The starting design is a 92-residue minibinder that rests its second and third helices against Ferredoxin-4 (Ferredoxin IV) from an unclassified member of Candidatus Peregrinibacteria. All structures and binding changes here come from computation, with nothing measured in a laboratory.

Target, possibly a single domain of the protein: MPKITNKTTGAGAECAAGVSFREVAQSQNLDIPFGCESGICSTCLIHIRSGAENLNPKTEQEEFTLEAREAGPEVRLGCQCIVNGDIEFEQ

Starting design: NNEEEDENMSPEALLEKAKILKEKLKILREKLALEAESSGDFYKLDFKQVVINSGDRQIIEIKEMLKNGDDLEETRSLARRVSRVIRFAFQQ

Computed backbone of the complex, before any changes:
């Protein structure tokens, strides 16, 4: 089963492949804040440290937002992510 | 529609379009900000400001690319993307 690991806190959670990152983070209390949930804010911004290939490609709105916010290539918006394998991230 | 029109425009025309869109977005944001304490949609106002700031920097970059005679297709591509991001901000 995919495992998502928050390297900032050390917390982790297992989930089914194809599950929303937000859903896992909230249901398993990974203490990740979410705001707009539509991909225009930076509240749920995370840095992928390993397993970026195990996430869906950036959504179009995510790409617009991350470009406008001048985010690095390792950055994702958690509300736009679907988990398909193991990932390690930091807040 | 707008993306199809942009496909045939010169880099100079695309730059001018991006500048006009950015100024309209700025006016819209200023109008909405006068209502901010009563209406409260902070995320959308903040995002519009972020896009305006990014647009300012990218418009300067496009102007420099045109002045320097940089690759026209790269210049067109950036100008189109700037307008697409600004249009996205209008929709929010």
């Amino acid at each position: 089963m995919p495992k998502i690991t928050n390297k900032t806190t050390g917390a982790g959670a297992e989930c089914a492949a194809g599950v929303s990152f937000r859903e896992v983070a909230q249901s398993q209390n990974l203490d990740i804040p979410f705001g707009c949930e539509s991909g225009i804010c930076s509240t749920c911004l995370i840095h992928i440290r390993s397993g970026a290939e195990n996430l869906n490609p950036k959504t179009e709105q995510e790409e617009f937002t991350l470009e406008a916010r001048e985010a690095g290539p390792e950055v994702r918006l958690g509300c736009q992510c679907i988990v398909n394998g193991d990932i390690e991230f930091e807040q | 529609n707008n993306e199809e029109e942009d496909e045939n425009m010169s880099p100079e025309a695309l730059l001018e379009k991006a500048k006009i869109l950015k100024e309209k977005l700025k006016i819209l944001r200023e109008k909405l900000a006068l209502e901010a304490e009563s209406s409260g949609d902070f995320y959308k106002l903040d995002f519009k400001q972020v896009v305006i700031n990014s647009g300012d920097r990218q418009i300067i970059e496009i102007k420099e690319m045109l002045k320097n005679g940089d690759d026209l297709e790269e210049t067109r591509s950036l100008a189109r993307r700037v307008s697409r991001v600004i249009r996205f901000a209008f929709q929010q």

The binder's Tyr43, Lys44, Phe47, Phe88 and Gln92 gather around the target's loop residue Ile40. Binder residues Val50, Arg84 and Val85 lie along a target helix bearing Phe64 and Ala68. Salt bridges join the binder's Asp46, Arg57 and Arg81 to the target's Arg69, Glu70 and Glu67, respectively.

What does V50T+S54Y, in helix 2, do to the starting design?

Result: Predicted affinity rises sharply. Ser54 only grazed the target's Ala68, whereas Tyr54 lies against Ala68 and Glu67 and hydrogen-bonds to the latter. Thr50 keeps valine's contacts with the target's Ala68 and Arg69. Tyrosine's broad ring and hydroxyl are the likelier source of the gain, though the substitutions arrive together. This design becomes the current lead.

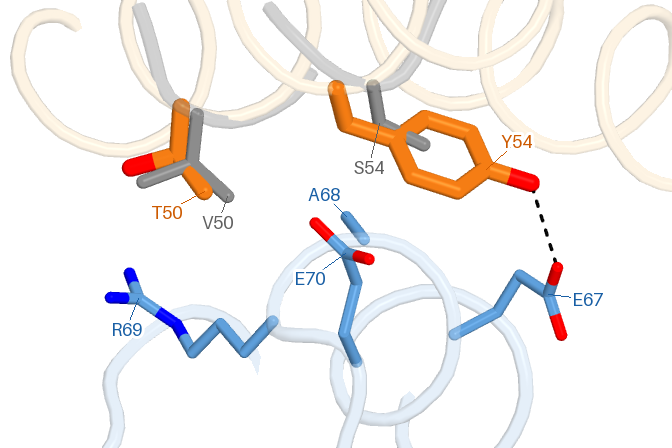
S54Y and V50T beside target Glu67, Ala68, Arg69 and Glu70, with old side chains gray, new ones orange and target residues blue. Throughout, dashed lines are the polar contacts of just the one model drawn; some don't hold up in repeat predictions, and the text doesn't count them.

How does the current lead respond to D46E+T50V+S77D?

Result: Predicted affinity increases. Glu46 keeps the salt bridge to the target's Arg69, perhaps more comfortably with its longer reach. The restored Val50 touches the same residues as threonine, and position 77 in helix 3 has no lasting target contact before or after. The contacts do not reveal which change helps. All three carry forward into the current lead.

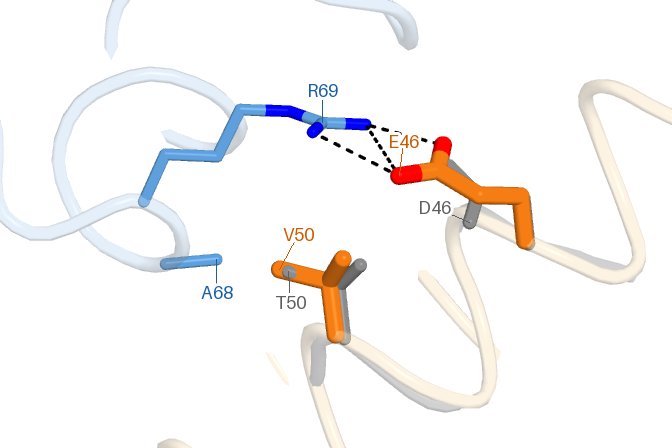
T50V and D46E with target Ala68 and Arg69.

What happens with E46L+Y54H+R84Q?

Result: Predicted affinity falls steeply, and the binder cannot be placed reliably. Leucine cannot form Glu46's salt bridge, and histidine offers less surface than Tyr54, which in the current lead spans the target's Glu67, Ala68 and Glu70. Either could matter, as could shortening Arg84. The current lead stays.

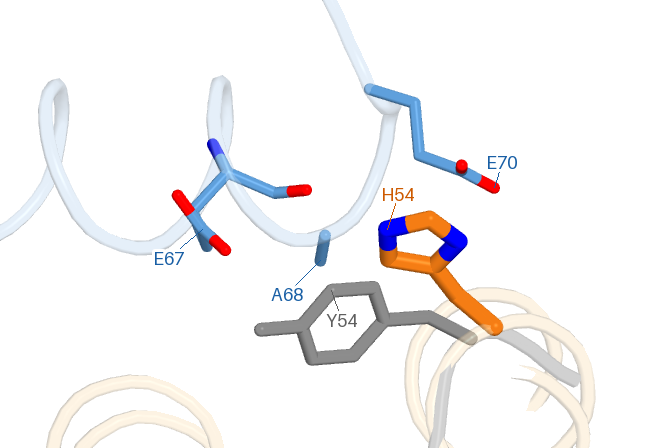
Y54H laid onto the earlier pose, near target Glu67, Ala68 and Glu70.

Now consider E46D+R84H+Q92R: which way does it go?

Result: The set is predicted to destabilize the complex severely, leaving its arrangement uncertain. Asp46 reached the target's Arg69 in earlier designs, so suspicion falls more on replacing Arg84 beside the target's Phe64, or on bringing a charge to position 92 beside its nonpolar Ile40. None is kept.

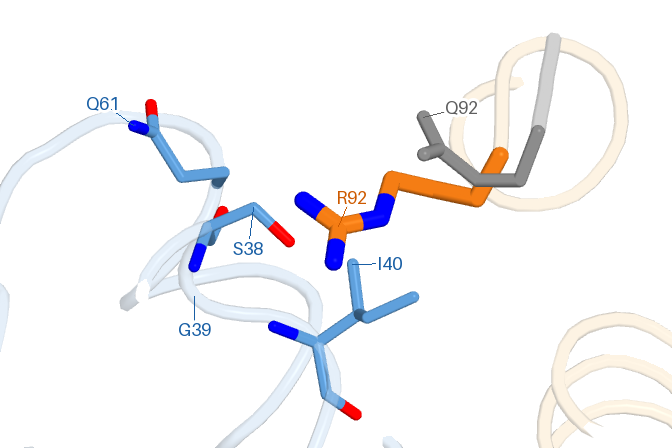
Q92R overlaid on the earlier pose, with target Ser38, Gly39, Ile40 and Gln61.

What should we expect from K44G+R57L+F88L?

Result: A large decrease in predicted affinity, with no trustworthy pose. Glycine removes the side chain touching the target's Ile40 and may loosen helix 2. Leu57 cannot pair with the target's Glu70, and Leu88 lacks the ring that spanned its Ile40, Gln61 and Phe64. The current lead is unchanged.

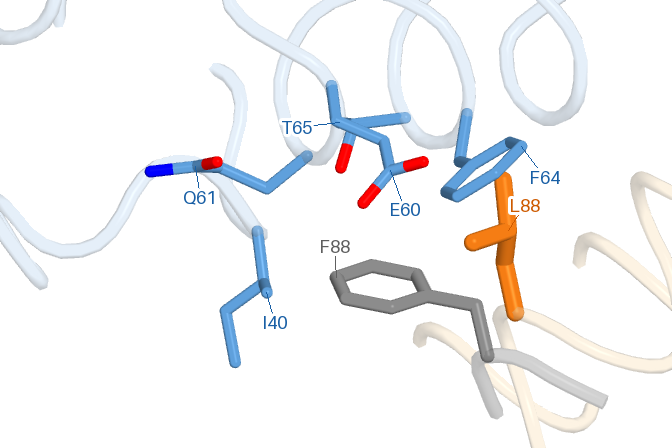
F88L placed on the earlier pose, among target Ile40, Glu60, Gln61, Phe64 and Thr65.

How does F47Q+V50Y fare, a helical turn apart?

Result: Predicted affinity drops greatly, and the pair is discarded. Gln47 still touches the target's Ile40 and now hydrogen-bonds to its Thr65, while Tyr50 keeps the target's Arg69 but loses Ala68. In helix 3, Arg81, Arg84 and Phe88 each lose a packing contact. The new hydrogen bond seemingly cannot compensate for a poorer fit.

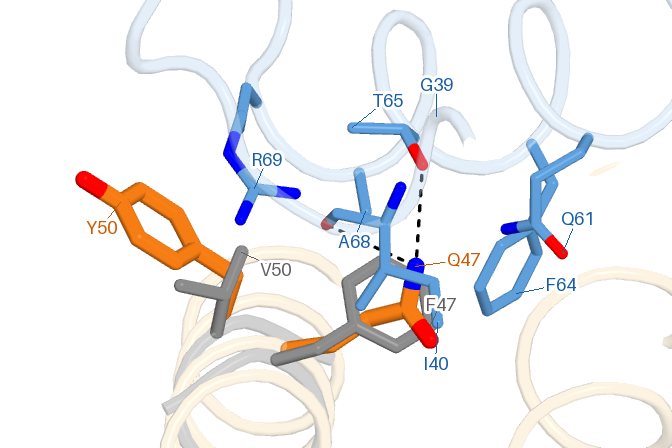
F47Q and V50Y facing target Ile40, Phe64, Thr65, Ala68 and Arg69.

What about K44H+R84N, one substitution in each contacting helix?

Result: This step is predicted to destabilize the complex strongly and is not retained. His44 still meets the target's Ile40 and Asn84 its Phe64, although the binder's Tyr43 slips off Ile40. The contacts hardly explain so large a loss; the long, positive side chains may contribute more than touch alone.

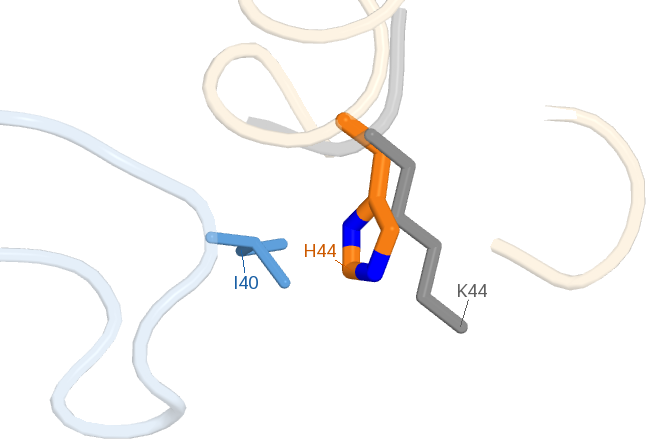
K44H next to target Ile40.

Where does Y54K+F88L take the current lead?

Result: Far down in predicted affinity, with the pose unresolved. Lysine might seem suited to the target's Glu67 and Glu70, but it lacks tyrosine's flat face, and Leu88 removes a second aromatic ring. Either loss may be responsible, and both rings stay in the current lead.

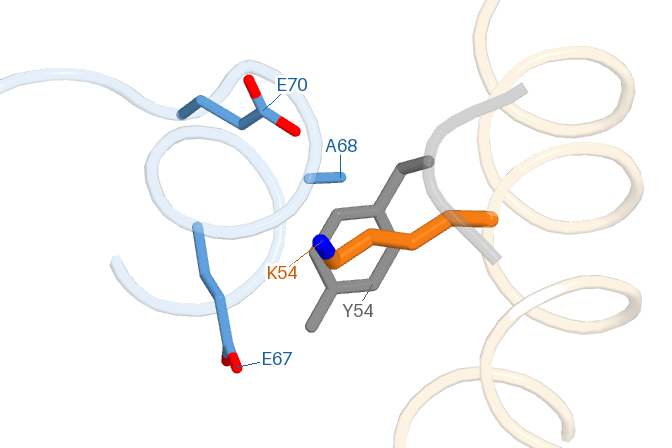
Y54K with target Glu67, Ala68 and Glu70.

What is the effect of E46D+F47W+R81N?

Result: Predicted affinity decreases heavily, and no dependable placement emerges. Tryptophan may be too bulky where Phe47 fits against the target's Ile40 and Thr65. Neutral Asn81 forfeits the salt bridge to the target's Glu67, while Asp46 shortens an acid. The set is dropped.

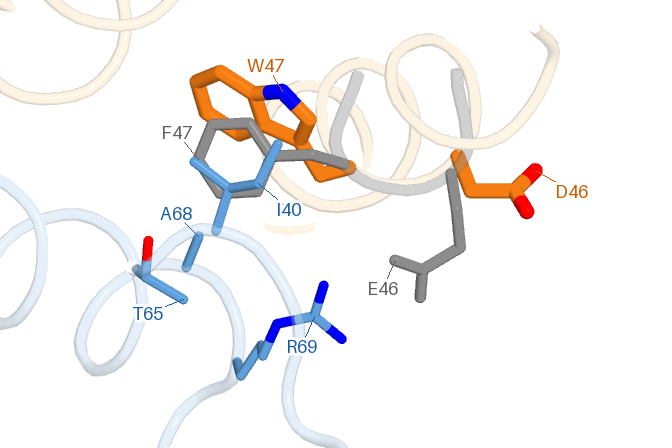
F47W and E46D laid onto the earlier pose, near target Ile40, Thr65, Ala68 and Arg69.

How do Y43S+F47Y act together in helix 2?

Result: They are predicted to destabilize the complex greatly and are set aside. Tyr43 covered the target's Gly35, Cys36, Ile40 and Cys41, but little Ser43 merely brushes Ile40. Tyr47 preserves phenylalanine's contacts, so uncovering the loop is the more apparent cause.

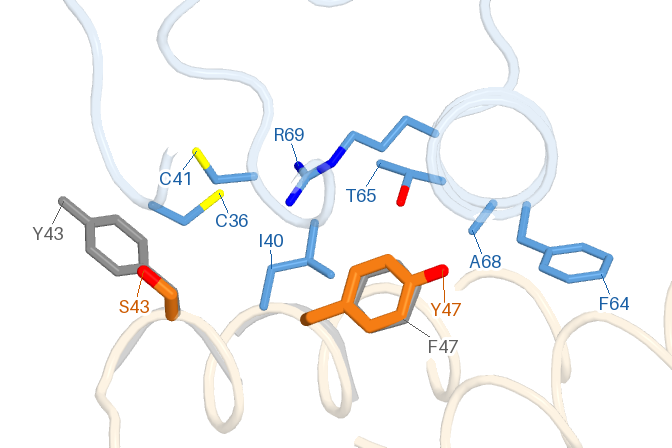
F47Y and Y43S with target Cys36, Ile40, Cys41, Phe64 and Thr65.

What follows from Y43L+E46Y+R84L?

Result: Predicted affinity falls a long way, and the binder docks differently. Leu43 leaves the loop for the target's Phe64, Glu67 and Ala68. Tyr46 trades a salt bridge for contact with that Phe64, from which Leu84 departs. These nonpolar contacts appear a poor substitute for the current lead's arrangement, which we keep.

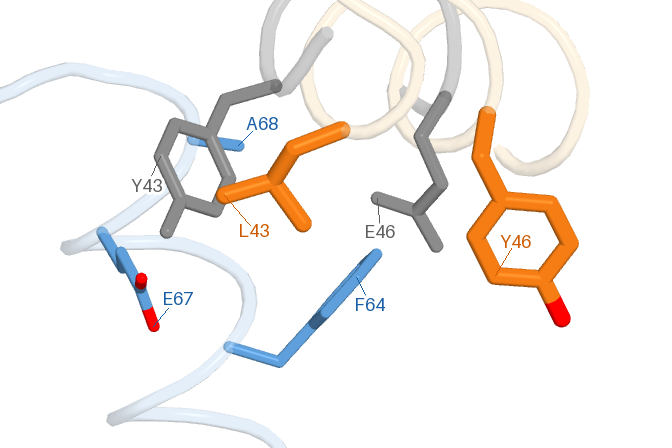
Y43L and E46Y by target Phe64, Glu67 and Ala68, with the old binder laid onto the new pose.

What would F47S+V50K+V85W do?

Result: Predicted affinity decreases sharply. Ser47 gives up the ring's packing, and Lys50 brings a like charge close to the target's Arg69. Trp85 reaches the target's Ile40 and hydrogen-bonds to its Thr65, while the binder's Val51 gains contacts. But the pose shifts and Tyr43 loses most of its hold on the loop, which probably outweighs those gains. The current lead stands.

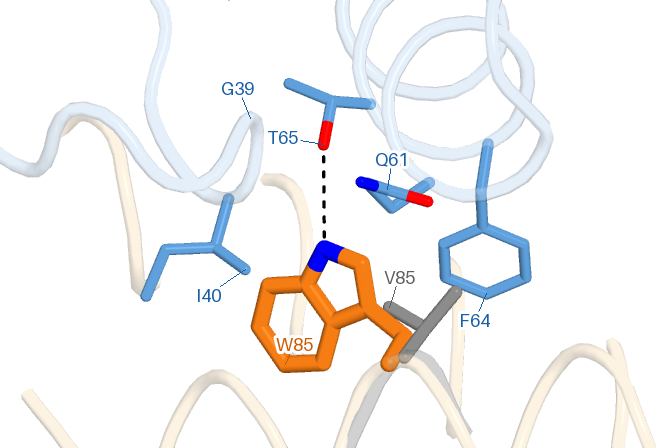
V85W among target Gly39, Ile40, Gln61, Phe64 and Thr65, with the old binder laid onto the new pose.

How does the design respond to Y43M+R84F?

Result: A steep fall in predicted affinity leaves the pose in doubt. Flexible methionine may cover the target's loop less well than tyrosine. Phe84 could in principle stack with the target's Phe64, but no benefit shows in this pairing. Neither is adopted.

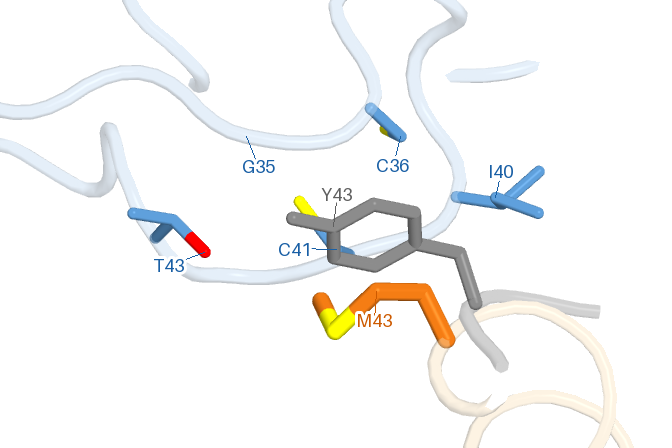
Y43M overlaid on the earlier pose, with target Gly35, Cys36, Ile40, Cys41 and Thr43.

And what of Y43M+F88E?

Result: This pair is also predicted to destabilize the complex severely, without a credible pose, and is discarded. Besides the loss of Tyr43, glutamate puts a charge where a ring met the target's Ile40 and Phe64, a plausible burial cost.

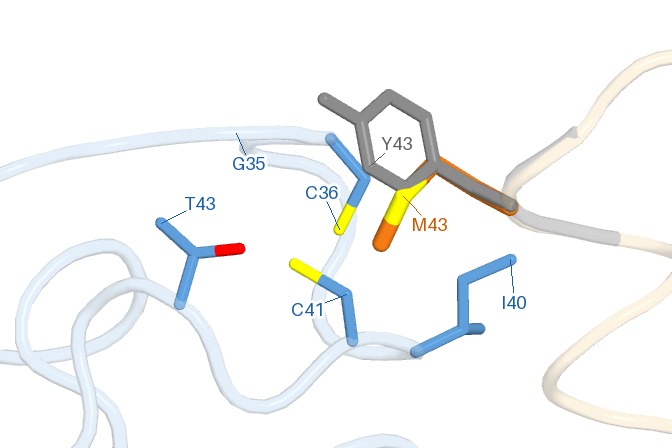
Y43M placed on the earlier pose, beside target Gly35, Cys36, Ile40, Cys41 and Thr43.

What happens along helix 2 with Y43F+F47Y+V50I?

Result: Predicted affinity falls greatly, and the placement becomes unreliable. The changes only remove one hydroxyl, add another and enlarge valine by a carbon. The old contacts do not explain the drop, though it hints at a closely fitted surface. We keep the current lead.

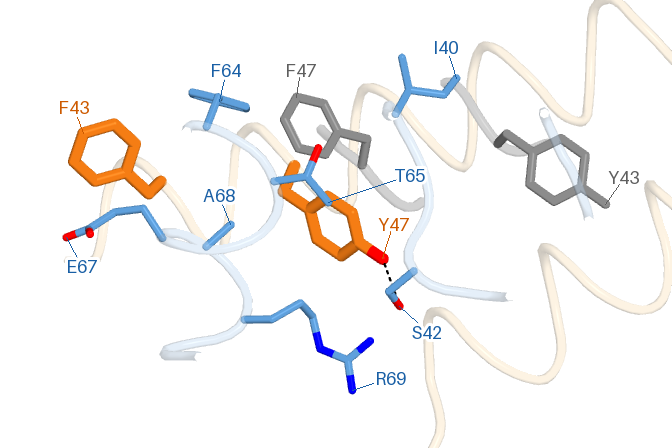
F47Y and Y43F with target Ile40, Ser42, Phe64, Thr65 and Arg69.

Which way does E46K+Y54K+V85Y move things?

Result: Predicted affinity decreases steeply, with no settled pose. Lys46 would repel the target's Arg69, Lys54 again sacrifices the ring, and Tyr85 may crowd the target's Phe64 and Glu67, where valine fits. None carries forward.

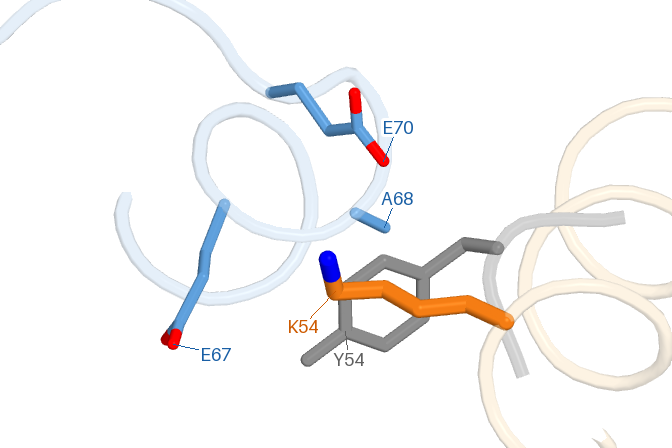
Y54K near target Glu67, Ala68 and Glu70.

What do we make of V51L+Q58E+V85E?

Result: The step is predicted to destabilize the complex greatly, and the binder's position is uncertain. Val51 and Gln58 only skimmed the target's Ala68 and Glu70. Glu58 and Glu85 would bring negative charge toward the target's Glu70 and Glu67, making repulsion a reasonable guess. The current lead remains.

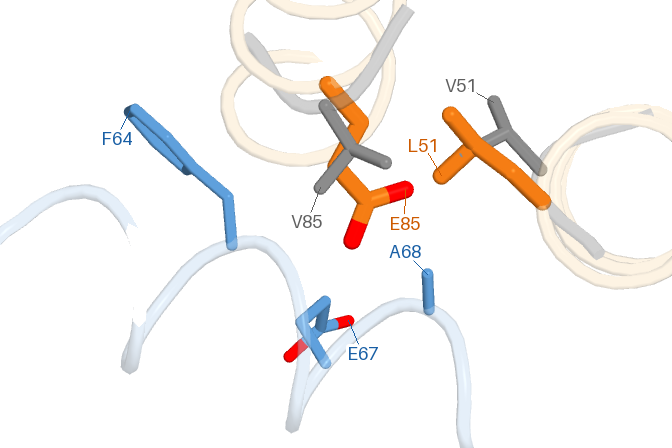
V85E and V51L laid onto the earlier pose, near target Phe64, Glu67 and Ala68.

How does F47H+Y54W+Q92M compare with the current lead?

Result: Predicted affinity is far lower, in a different pose. His47 hydrogen-bonds to the backbone of the target's Ile40, Trp54 abandons the target's Glu67 for Cys36 and Ile40, and Met92 loses Ile40. The new contacts apparently cannot replace the old, and the set is not kept.

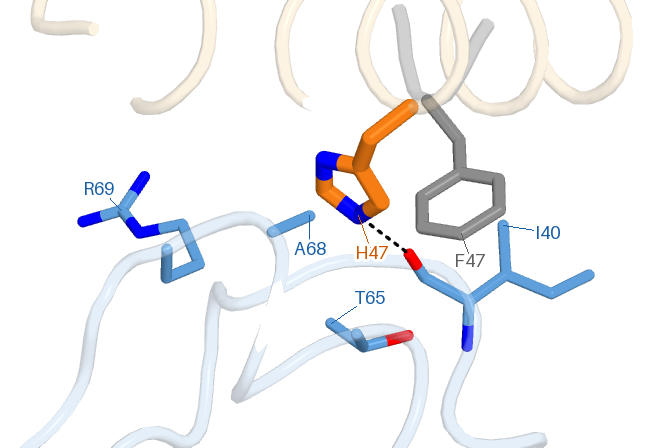
F47H with target Ile40, Thr65, Ala68 and Arg69.

The best design overall comes from the second step and differs from the start by D46E+S54Y+S77D. Its interface is modelled with confidence, and its predicted affinity is far above the start's.

Final design: NNEEEDENMSPEALLEKAKILKEKLKILREKLALEAESSGDFYKLEFKQVVINYGDRQIIEIKEMLKNGDDLEETRDLARRVSRVIRFAFQQ

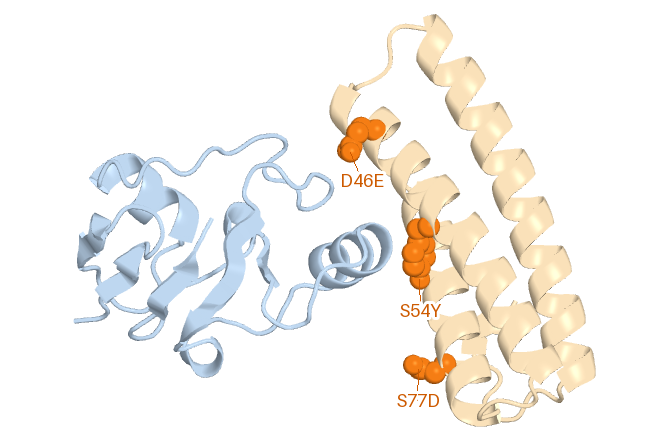
The final complex, with the target pale blue, the binder pale orange and side chains that differ from the start as orange spheres.

What, then, does this target want? Because substitutions always came in groups, individual preferences are inferences. The predictions favor aromatic cover around the target's Ile40, from the binder's Tyr43, Phe47 and Phe88, flanked by Lys44 and Gln92. Along the target's helix they favor Tyr54 for packing and a hydrogen bond, compact valines at binder positions 50 and 85, and the long Arg84 against the target's Phe64. They also favor matched charges: an acid at binder position 46 for the target's Arg69, and arginines at 57 and 81 for its Glu70 and Glu67. They disfavor shrinking or swapping the rings, crowding the valine sites, placing like charges together, and gaining new contacts at the expense of the existing pose.